# What makes a better binder for an ASCH domain?

The target is an ASCH domain-containing protein from Mycobacteriales, and the binder is a minibinder of 83 residues.

Target sequence: MATVTLERAAVMSIHPQYASAIMQGKKTIEFRKRRLASDISTVWVYATAPIKRIVGSFTIKSTVELTPEAMWKEYGTSGCIDEDAFFAYYQSGQTAIGLLVEEFAPLDRPVLLGEILPSGVPPQSFAYVDNYQWPAAVV

Starting binder sequence: QDPIEKAFTEAFYAYLRVLRDPDSSPEARERAARRFDRVAERYEYWYALKNGMSESEYEYYYYFGGDDDDAAADADDDDDDDQ

The predicted pose of the binder on its target:
Amino acid sequence: MATVTLERAAVMSIHPQYASAIMQGKKTIEFRKRRLASDISTVWVYATAPIKRIVGSFTIKSTVELTPEAMWKEYGTSGCIDEDAFFAYYQSGQTAIGLLVEEFAPLDRPVLLGEILPSGVPPQSFAYVDNYQWPAAVV
Amino acid sequence: QDPIEKAFTEAFYAYLRVLRDPDSSPEARERAARRFDRVAERYEYWYALKNGMSESEYEYYYYFGGDDDDAAADADDDDDDDQ
């Protein structure tokens, strides 16, 4: 088995407006309903329609788990999302997951999803990539 | 193709090009980001109006529900959404 020398990553579908906020350093937390697998430290950003390309990656600094109310109080301004939209996402009694975003690294060229996910089909939320060769020189 | 969609795409790629260029000044990066932000705001208004959405409904759609029309792949540790 000649191939598993590379770190596993997640690919996430993120709207271009929020991808831009990550790129600017304004959006420093990504809100979800579930944790990613504990071995994931890198997220590749698939910018959704009309862009439909992987544009770069960010590193997960840490993951926080709080009630939606506590999450909003501490991190709401870092998420670049309207309060009403944030609370509409979470159901009563649900735990909020926050992925703290550290560094965005753009790709030299945006790539089609099929170059990273064999199916070429965008994930509903995210998918794992086990055999992706990470570009060492992404500035 | 609506002109605002074209403007959105062009502004996004212009910003991405500036970010990818190691010789871009911080000023050039900030200008491109602001240009995209202005176009994205106009796109949001147009999209919300076209689809009968409030601005709050638009933000929910684009933050959590903005899946691509092609988004049908299985994900192992997916969100709890049943789709």
């Amino acid at each position: 088995m000649a191939t598993v020398t590379l770190e596993r990553a997640a690919v996430m579908s993120i709207h271009p407006q929020y991808a831009s906020a990550i790129m600017q350093g304004k959006k420093t937390i990504e809100f979800r309903k579930r944790r990613l697998a504990s071995d994931i430290s890198t997220v590749w950003v698939y910018a959704t329609a009309p862009i439909k390309r992987i544009v770069g990656s960010f590193t997960i600094k840490s993951t926080v788990e709080l009630t939606p109310e506590a999450m909003w109080k501490e991190y709401g301004t870092s998420g670049c999302i309207d309060e009403d939209a944030f609370f509409a996402y979470y159901q009563s009694g649900q735990t909020a997951i926050g992925l703290l975003v550290e560094e965005f690294a753009p790709l030299d060229r945006p790539v089609l999803l099929g170059e990273i996910l064999p199916s070429g089909v965008p994930p509903q939320s995210f998918a794992y990539v086990d055999n992706y060769q990470w570009p060492a020189a992404v500035v | 193709q609506d002109p605002i969609e074209k403007a959105f795409t062009e502004a996004f790629y212009a910003y991405l090009r500036v970010l990818r260029d190691p010789d871009s000044s911080p000023e050039a990066r900030e200008r491109a980001a602001r240009r995209f932000d202005r176009v994205a705001e106009r796109y949001e208004y147009w999209y919300a109006l076209k689809n009968g959405m409030s601005e709050s409904e638009y933000e929910y759609y684009y933050y959590f529900g903005g899946d691509d029309d092609d988004a049908a792949a299985d994900a192992d540790d997916d969100d709890d959404d049943d789709q």

Every structure and every outcome below is computed; nobody has measured whether any of these designs binds.

## 1. Thr9→Trp

The starting design is the first current lead. Thr9 sits on the binder's helix 1. What happens when this small side chain becomes the largest one available, tryptophan?

The variant is much less likely to bind, by the model, so the starting design stays the current lead. Thr9 packs against the target's Ile51. With Trp9 the model settles on no reliable pose, so no new contacts can be read. A plausible reason is size: a spot that suits threonine may have no room for a bulky ring system.

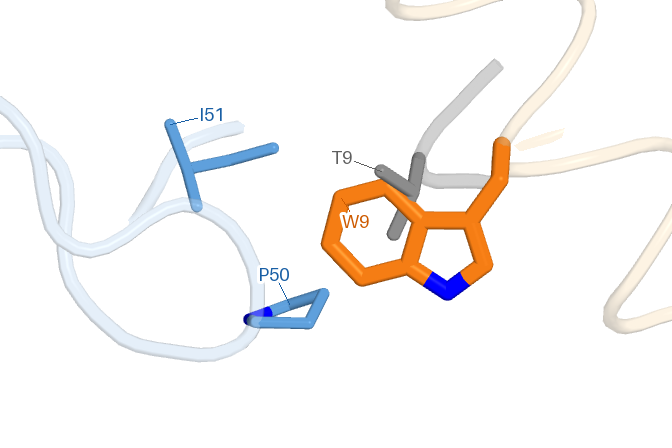
Close-up of Thr9→Trp, the variant laid onto the earlier design's pose, with the old side chain gray, the new one orange and the target's Pro50 and Ile51 blue. Dashes in these pictures mark polar contacts in a single prediction; the text goes by what most predictions agree on, which may be fewer bonds.

## 2. Phe64→Pro, Asp78→Gln and Asp79→Leu

Phe64 lies on helix 3, while Asp78 and Asp79 belong to the loop near the binder's end. How does the design fare when all three change together?

It becomes a far poorer predicted binder, and the current lead is unchanged. Phe64 packs on the target's Ile81 and Tyr89, Asp79 only grazes Arg34, and Asp78 has no lasting contact. The variant's own pose is too uncertain to interpret. Proline fits badly inside a helix, which may explain much of the drop, though the three substitutions are not separated here.

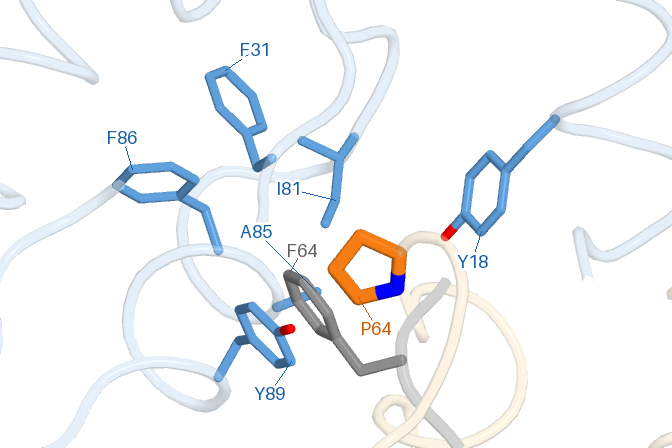
Close-up of Phe64→Pro, with the target's Tyr18, Phe31, Ile81, Ala85, Phe86 and Tyr89.

## 3. Tyr63→Ile, Asp79→Glu and Asp80→Tyr

Tyr63 is one position before Phe64 on helix 3, and the other two residues are in the end loop. Does this trio move the prediction?

Computed binding stays about level, so nothing is carried forward. Tyr63 packs on the target's Tyr18, Phe31 and Ile81, and hydrogen-bonds to Lys27 and to the backbone of Phe31. Ile63 keeps only the packing on Tyr18 and Ile81. Glu79 finds no steady partner, and Tyr80 lightly meets Gln124 and Phe126. The pose also shifts, bringing Phe8 onto Ile51 and Tyr43 onto Pro50 but losing Glu59's hydrogen bond to the Asp82 backbone. Perhaps these gains and losses offset each other.

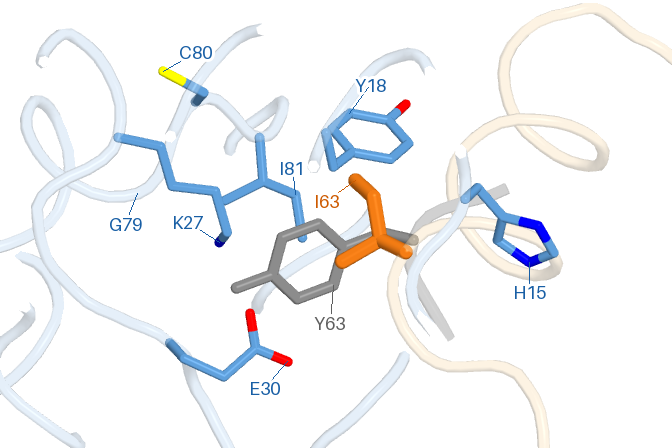
Close-up of Tyr63→Ile, with the target's His15, Tyr18, Lys27, Glu30, Gly79, Cys80 and Ile81.

## 4. Leu16→Met, Phe64→Tyr and Asp76→Leu

Leu16 is on helix 1, Phe64 on helix 3 and Asp76 in the end loop. Can the design absorb two fairly conservative substitutions and one that removes a charge?

The model predicts a loss, and the starting design remains the current lead. There, Leu16 packs on the target's Val55, Phe64 on Ile81 and Tyr89, and Asp76 just reaches Tyr128. No dependable pose emerges for the variant. One possible factor is that Tyr64 brings a polar hydroxyl to a largely nonpolar site, but the combination cannot say which substitution matters.

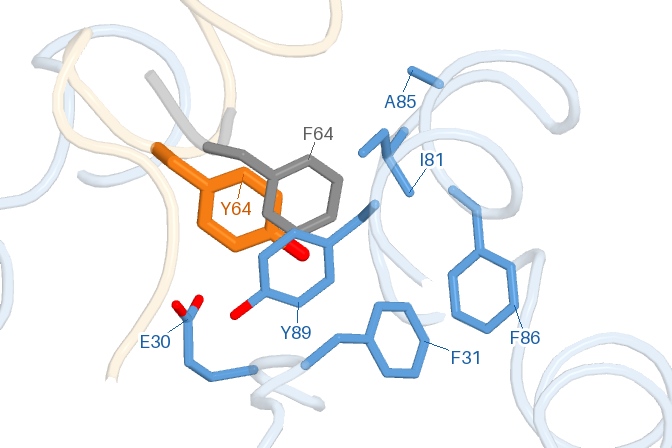
Close-up of Phe64→Tyr, with the target's Glu30, Phe31, Ile81, Ala85, Phe86 and Tyr89.

## 5. Leu16→Asn, Asp68→Gln and Ala73→Gln

Leu16 changes again, this time to a polar residue, alongside Asp68 on helix 3 and Ala73 in the end loop. What does the model make of it?

Together these substitutions are predicted to diminish binding sharply, and none is kept. Leu16 packs on the target's Val55; Asp68 has no steady contact, and Ala73 makes only a light one with Gln124. The new pose cannot be trusted. Asparagine's polar amide is a poor match for nonpolar Val55, which may contribute to the fall.

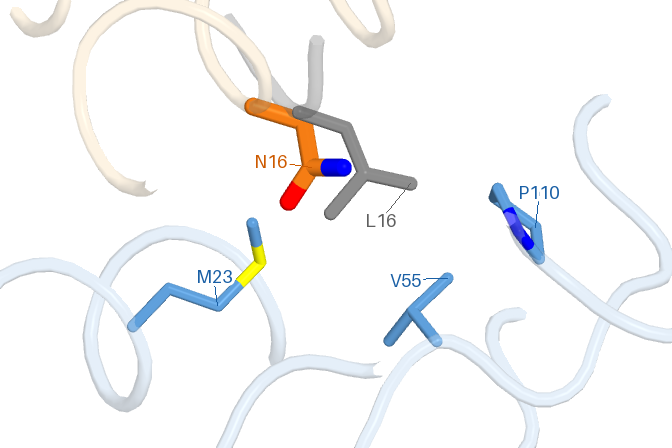
Close-up of Leu16→Asn, with the target's Met23, Val55 and Pro110.

## 6. Arg20→Phe, Ala33→Asn and Asp80→Gln

Arg20 is on helix 1, Ala33 on helix 2 and Asp80 in the end loop. What follows when the first loses its charge and the second gains a polar group?

Computed binding goes down steeply, leaving the current lead in place. Arg20 packs on the target's Pro106 and Asp108 and hydrogen-bonds to the backbone of Asp108. Ala33 packs on Gln24, while Asp80 has no steady contact. The model offers no firm pose for the variant. Phenylalanine can neither make that hydrogen bond nor offer a positive charge to Asp108, a likely but unisolated cost.

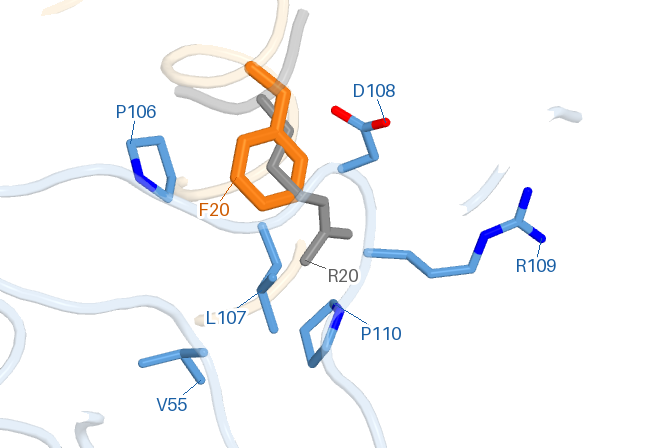
Close-up of Arg20→Phe, with the target's Val55, Pro106, Leu107, Asp108, Arg109 and Pro110.

## 7. Arg20→Ile, Asp37→Leu and Tyr63→His

One substitution falls on each helix: Arg20 on the first, Asp37 on the second, Tyr63 on the third. How well does the design tolerate them?

The result is a much poorer predicted binder, and the starting design still leads. Arg20 serves Pro106 and Asp108 of the target as before. Asp37 hydrogen-bonds to Gln24 and forms a salt bridge with Lys26, and Tyr63 has its packing and its hydrogen bonds to Lys27 and the Phe31 backbone. The variant's pose is unreliable. Two charged side chains become nonpolar, so lost polar pairing is a reasonable suspect.

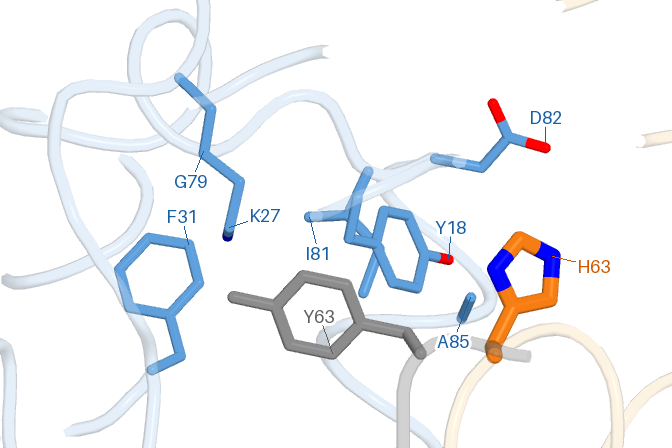
Close-up of Tyr63→His, with the target's Tyr18, Lys27, Phe31, Gly79, Ile81, Asp82 and Ala85.

## 8. Tyr15→Phe

Tyr15 is on helix 1, and this substitution removes only its hydroxyl. Does so small a change register?

It does: the variant is more likely to bind, by the model, and becomes the current lead, carrying Phe15 forward. Tyr15 packs on the target's Met23 and Gln24; Phe15 keeps both and adds Ser20. Elsewhere, Phe8 gains Ile51, Leu16 gains Phe104 and Tyr43 gains Pro50. Since the substitution is alone, the predicted gain belongs to it. A less polar ring probably suits packing against Met23.

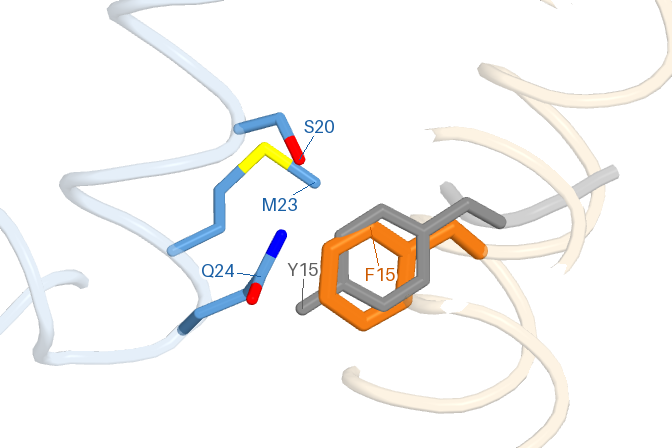
Close-up of Tyr15→Phe, with the target's Ser20, Met23 and Gln24.

## 9. Glu5→Gln, Glu59→Gln and Tyr63→His

Glu5 is on helix 1; Glu59 and Tyr63 are on helix 3. Starting from the lead with Phe15, what do two lost charges and a histidine bring?

They bring a large predicted loss, so the Phe15 design remains the current lead. Residue 5 brushes the target's Pro50 either way. Glu59 packs on Asp82 and hydrogen-bonds to its backbone despite the like charges; Gln59 has only slight contact with Asp82 and Tyr18. His63 bonds to Tyr18 but gives up the hydrogen bonds to Lys27 and the Phe31 backbone. The pose shifts too. Weaker polar anchoring may be to blame, with the shares unknown.

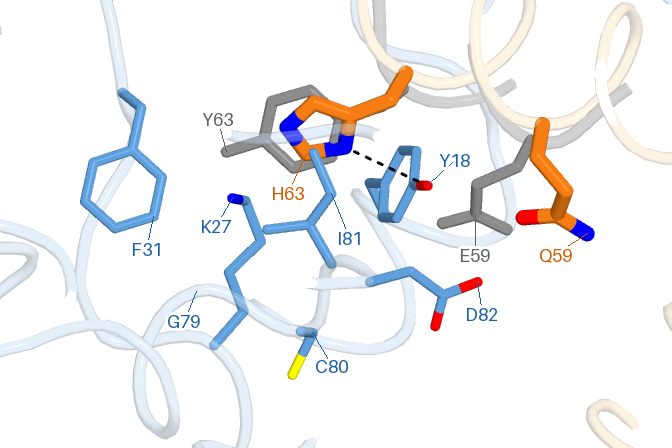
Close-up of Tyr63→His and Glu59→Gln, with the target's Tyr18, Lys27, Phe31, Gly79, Cys80, Ile81 and Asp82.

## 10. Asp23→Arg, Tyr62→Phe and Asp67→Leu

Asp23 is in a loop after helix 1, and Tyr62 and Asp67 are on helix 3. What is the joint effect of a reversed charge, a lost hydroxyl and a new nonpolar side chain?

This variant is a better predicted binder and becomes the current lead, so Arg23, Phe62 and Leu67 join Phe15. Residue 23 has no steady target contact before or after. Phe62 keeps His15 but drops Tyr18, while Leu67 trades Gln124 for Arg32 and Ser125. Ser56 gains a hydrogen bond to Asp82, and Tyr63 one to Glu30; Phe8, Leu16 and Ala40 each lose a contact. Leucine's larger nonpolar surface may help packing, but the gain belongs to the set.

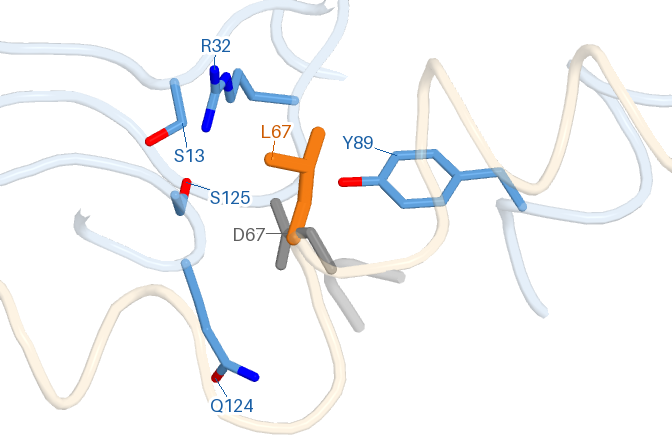
Close-up of Asp67→Leu, with the target's Ser13, Arg32, Tyr89, Gln124 and Ser125.

## 11. Asp80→Arg

In the end loop, Asp80 switches from negative to positive. How much rides on its charge?

Very little, it seems: predicted binding is essentially unchanged, and Asp80 stays. In the current lead it forms a salt bridge with the target's Arg8. Arg80 has no steady contact, as expected when two positive charges meet, and Leu67 also loses its packing on Arg32. That the outcome holds level suggests this salt bridge adds little.

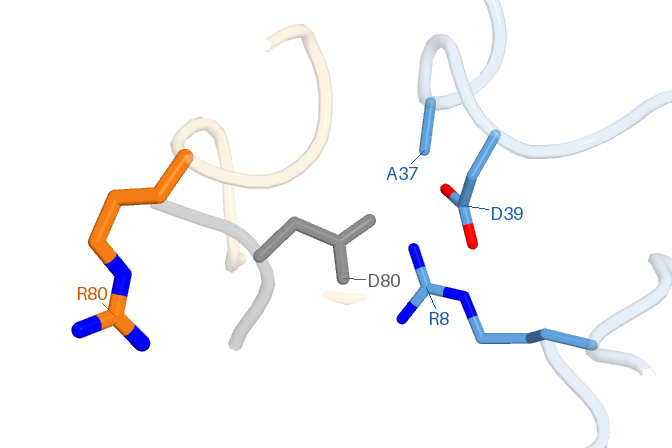
Close-up of Asp80→Arg, with the target's Arg8, Ala37 and Asp39.

## 12. Leu16→Tyr, Tyr63→His and Asp80→Asn

Leu16 on helix 1 gains a ring, Tyr63 on helix 3 changes to histidine, and Asp80 in the loop loses its charge. Where does the balance fall?

The variant is less likely to bind, by the model, and the current lead holds. Tyr16 actually adds to Leu16's contacts with the target's Met23, Val55 and Pro110, packing on Pro106 and hydrogen-bonding to the backbones of Val55 and Leu107. His63 keeps Tyr18, Ile81 and the Lys27 bond but loses Glu30 and Phe31. Asn80 swaps Arg8 for Tyr128. The losses at residue 63 may outweigh the additions, showing that more contacts need not mean a better prediction.

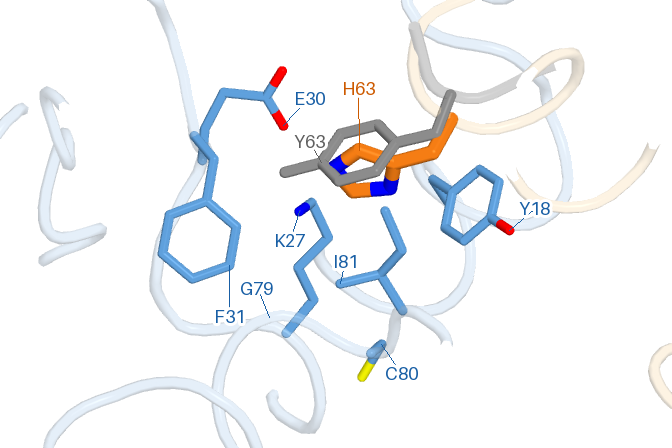
Close-up of Tyr63→His, with the target's Tyr18, Lys27, Glu30, Phe31, Gly79, Cys80 and Ile81.

## 13. Tyr13→Phe, Arg20→His and Tyr58→Phe

Tyr13 and Arg20 are on helix 1, and Tyr58 is at the start of helix 3. Can the interface do without two hydroxyls and an arginine?

Computed binding drops a long way, and nothing is carried forward. Phe13 keeps the target's Ile51 and Pro110 and adds Arg53. His20 still packs on Pro106 and Asp108 but loses Leu107 and the hydrogen bond to the Asp108 backbone. Tyr58 bonds to His15 and Gln17, whereas Phe58 merely skims Gln17. Lost hydrogen bonding at residues 20 and 58 is the likely theme, though not a proven split.

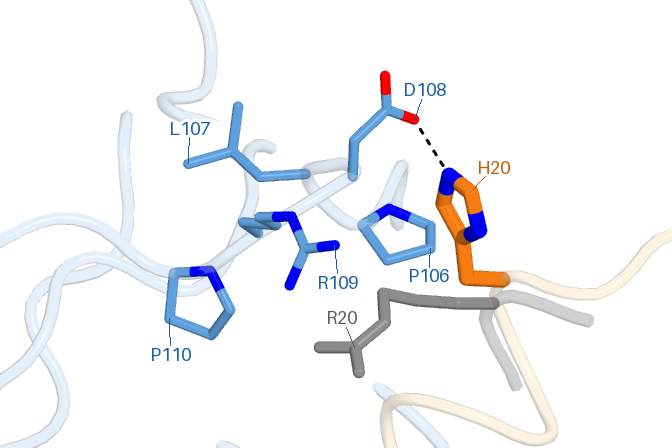
Close-up of Arg20→His, with the target's Pro106, Leu107, Asp108, Arg109 and Pro110.

## 14. Leu19→Gln, Ala33→Asp and Ala75→Val

Leu19 is on helix 1, Ala33 on helix 2 and Ala75 in the end loop. Do a polar, a charged and a slightly larger side chain improve matters?

No, the model scores this as a poorer predicted binder, and the current lead stands. Leu19 packs on the target's Met23, which Gln19 hardly reaches. Asp33 keeps Gln24 and gains a salt bridge with Lys26. Val75 has weaker contact with Phe126 and loses Tyr128. Replacing nonpolar leucine beside Met23 may cost more than the new salt bridge returns.

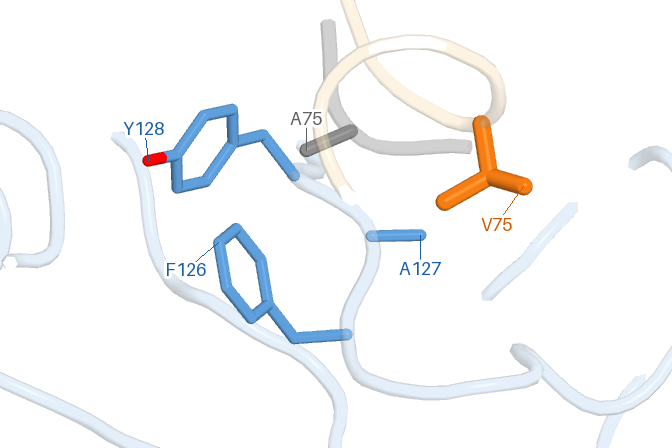
Close-up of Ala75→Val, with the target's Phe126, Ala127 and Tyr128.

## 15. Glu5→Val, Ala40→Gly and Asp70→Gln

Glu5 is on helix 1, Ala40 on helix 2 and Asp70 in the loop after helix 3. What comes of removing two negative charges and one methyl group?

A predicted gain: the variant becomes the current lead, adding Val5, Gly40 and Gln70. Glu5 barely meets the target's Pro50, but Val5 packs on it. Gly40 lightly touches Gln17, and Gln70 does the same with Arg34 and Gln124. Phe8 gains Gln17 and Leu67 gains Tyr89, while Arg20 loses Leu107. Nonpolar valine is a natural match for proline, but the three substitutions share the credit.

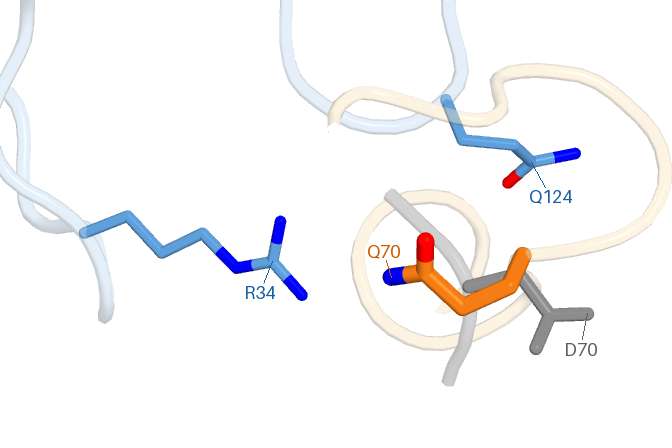
Close-up of Asp70→Gln, with the target's Arg34 and Gln124.

## 16. Phe64→Val

Phe64 on helix 3 now changes alone, to a smaller nonpolar side chain. Is being nonpolar enough?

Apparently not, as the substitution is predicted to diminish binding greatly, and Phe64 is retained. In the current lead it packs on the target's Phe31, Ile81, Ala85, Phe86 and Tyr89. Val64 is left with a faint contact to Tyr18. The pose shifts, and Ser56 loses its hydrogen bonds to Asp82 and the Ala85 backbone. Valine is probably too small to fill the space of an aromatic ring.

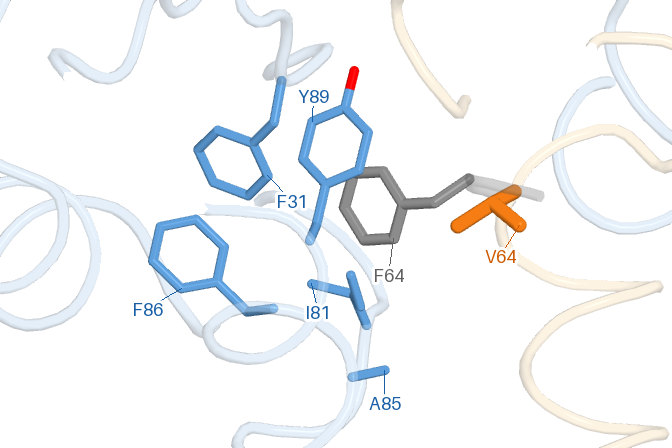
Close-up of Phe64→Val, with the target's Phe31, Ile81, Ala85, Phe86 and Tyr89.

## 17. Ala33→Leu, Phe36→Leu and Ser56→Leu

Ala33 and Phe36 are on helix 2, and Ser56 is on helix 3. What happens when all three become leucine?

The variant is far less likely to bind, by the model, so the current lead is kept. Leu33 still packs on the target's Gln24. Phe36 packs on Pro16, Gln17 and Ser20, but Leu36 scarcely reaches Ser20. Leu56 packs on Ala88 at the price of Ser56's hydrogen bonds to Asp82 and the Ala85 backbone. With a shifted pose, Asp37 loses Gln24 and Lys26 as well. Lost ring packing and lost polar contacts may both count.

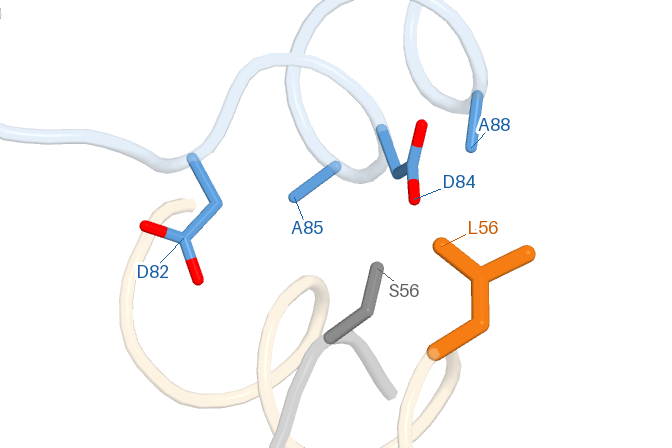
Close-up of Ser56→Leu, with the target's Asp82, Asp84, Ala85 and Ala88.

## 18. Tyr13→Leu

Tyr13 on helix 1 changes by itself, giving up its ring. Does the interface need it?

Hardly, by this prediction: computed binding is about the same, and Tyr13 stays. It packs on the target's Ile51 and Pro110, whereas Leu13 only brushes Ile51. Phe12 picks up Ser20. The steady result suggests that the ring's contacts are largely dispensable.

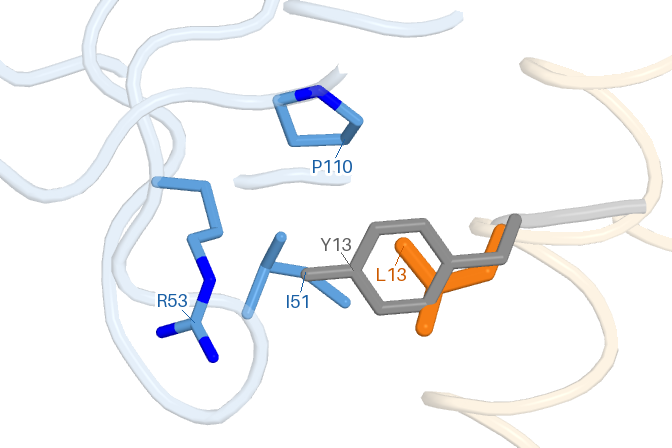
Close-up of Tyr13→Leu, with the target's Ile51, Arg53 and Pro110.

## What this target wants from a binder

The best design overall is the one carrying Val5, Phe15, Arg23, Gly40, Phe62, Leu67 and Gln70, and it is a far better predicted binder than the starting design.

Final binder sequence: QDPIVKAFTEAFYAFLRVLRDPRSSPEARERAARRFDRVGERYEYWYALKNGMSESEYEYYFYFGGLDDQAAADADDDDDDDQ

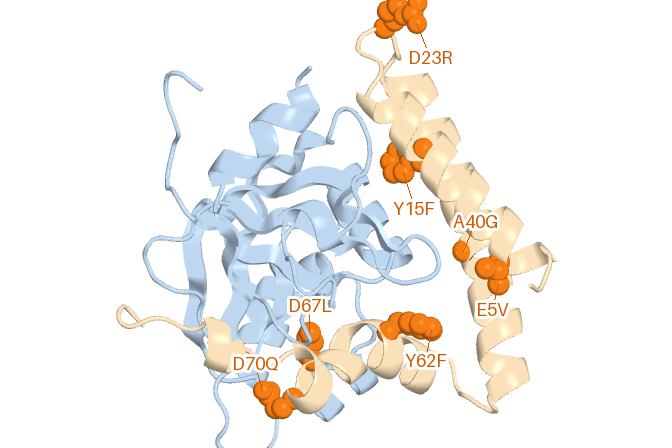
The whole final complex, with the target pale blue, the binder pale orange and the side chains that differ from the start shown as orange spheres.

The predictions favor a nonpolar face on helix 1. Phenylalanine at 15 has the clearest support, having been tested alone, and residue 9 should stay small enough to sit by the target's Ile51. Leucine looks suitable at 16 and 19, near Met23, though its replacements were only tried in combinations. Valine at 5 belongs to a favorable set and meets Pro50.

On helix 3, the predictions favor phenylalanine at 64, among Phe31, Ile81 and Tyr89: valine alone brings a large predicted loss, and variants with proline or tyrosine there also fall. Leucine at 67 and phenylalanine at 62 come from another favorable set.

Polar anchors appear to matter around this nonpolar core. Arginine at 20 meets Asp108, and all three variants replacing it fall sharply, always with other changes. Aspartate at 37 pairs with Lys26, while Ser56, Tyr58 and Glu59 hydrogen-bond around Asp82, Ala85, His15 and Gln17; the evidence for each is likewise shared. Tyrosine at 63 is a sensible choice, since every variant with histidine there falls, yet one with isoleucine holds level.

What the predictions advise against is crowding residue 9, shrinking the ring at 64, or trading the polar anchors for nonpolar side chains. Residues 13 and 80 look more forgiving: Tyr13→Leu and Asp80→Arg, each tested alone, leave the prediction about where it was.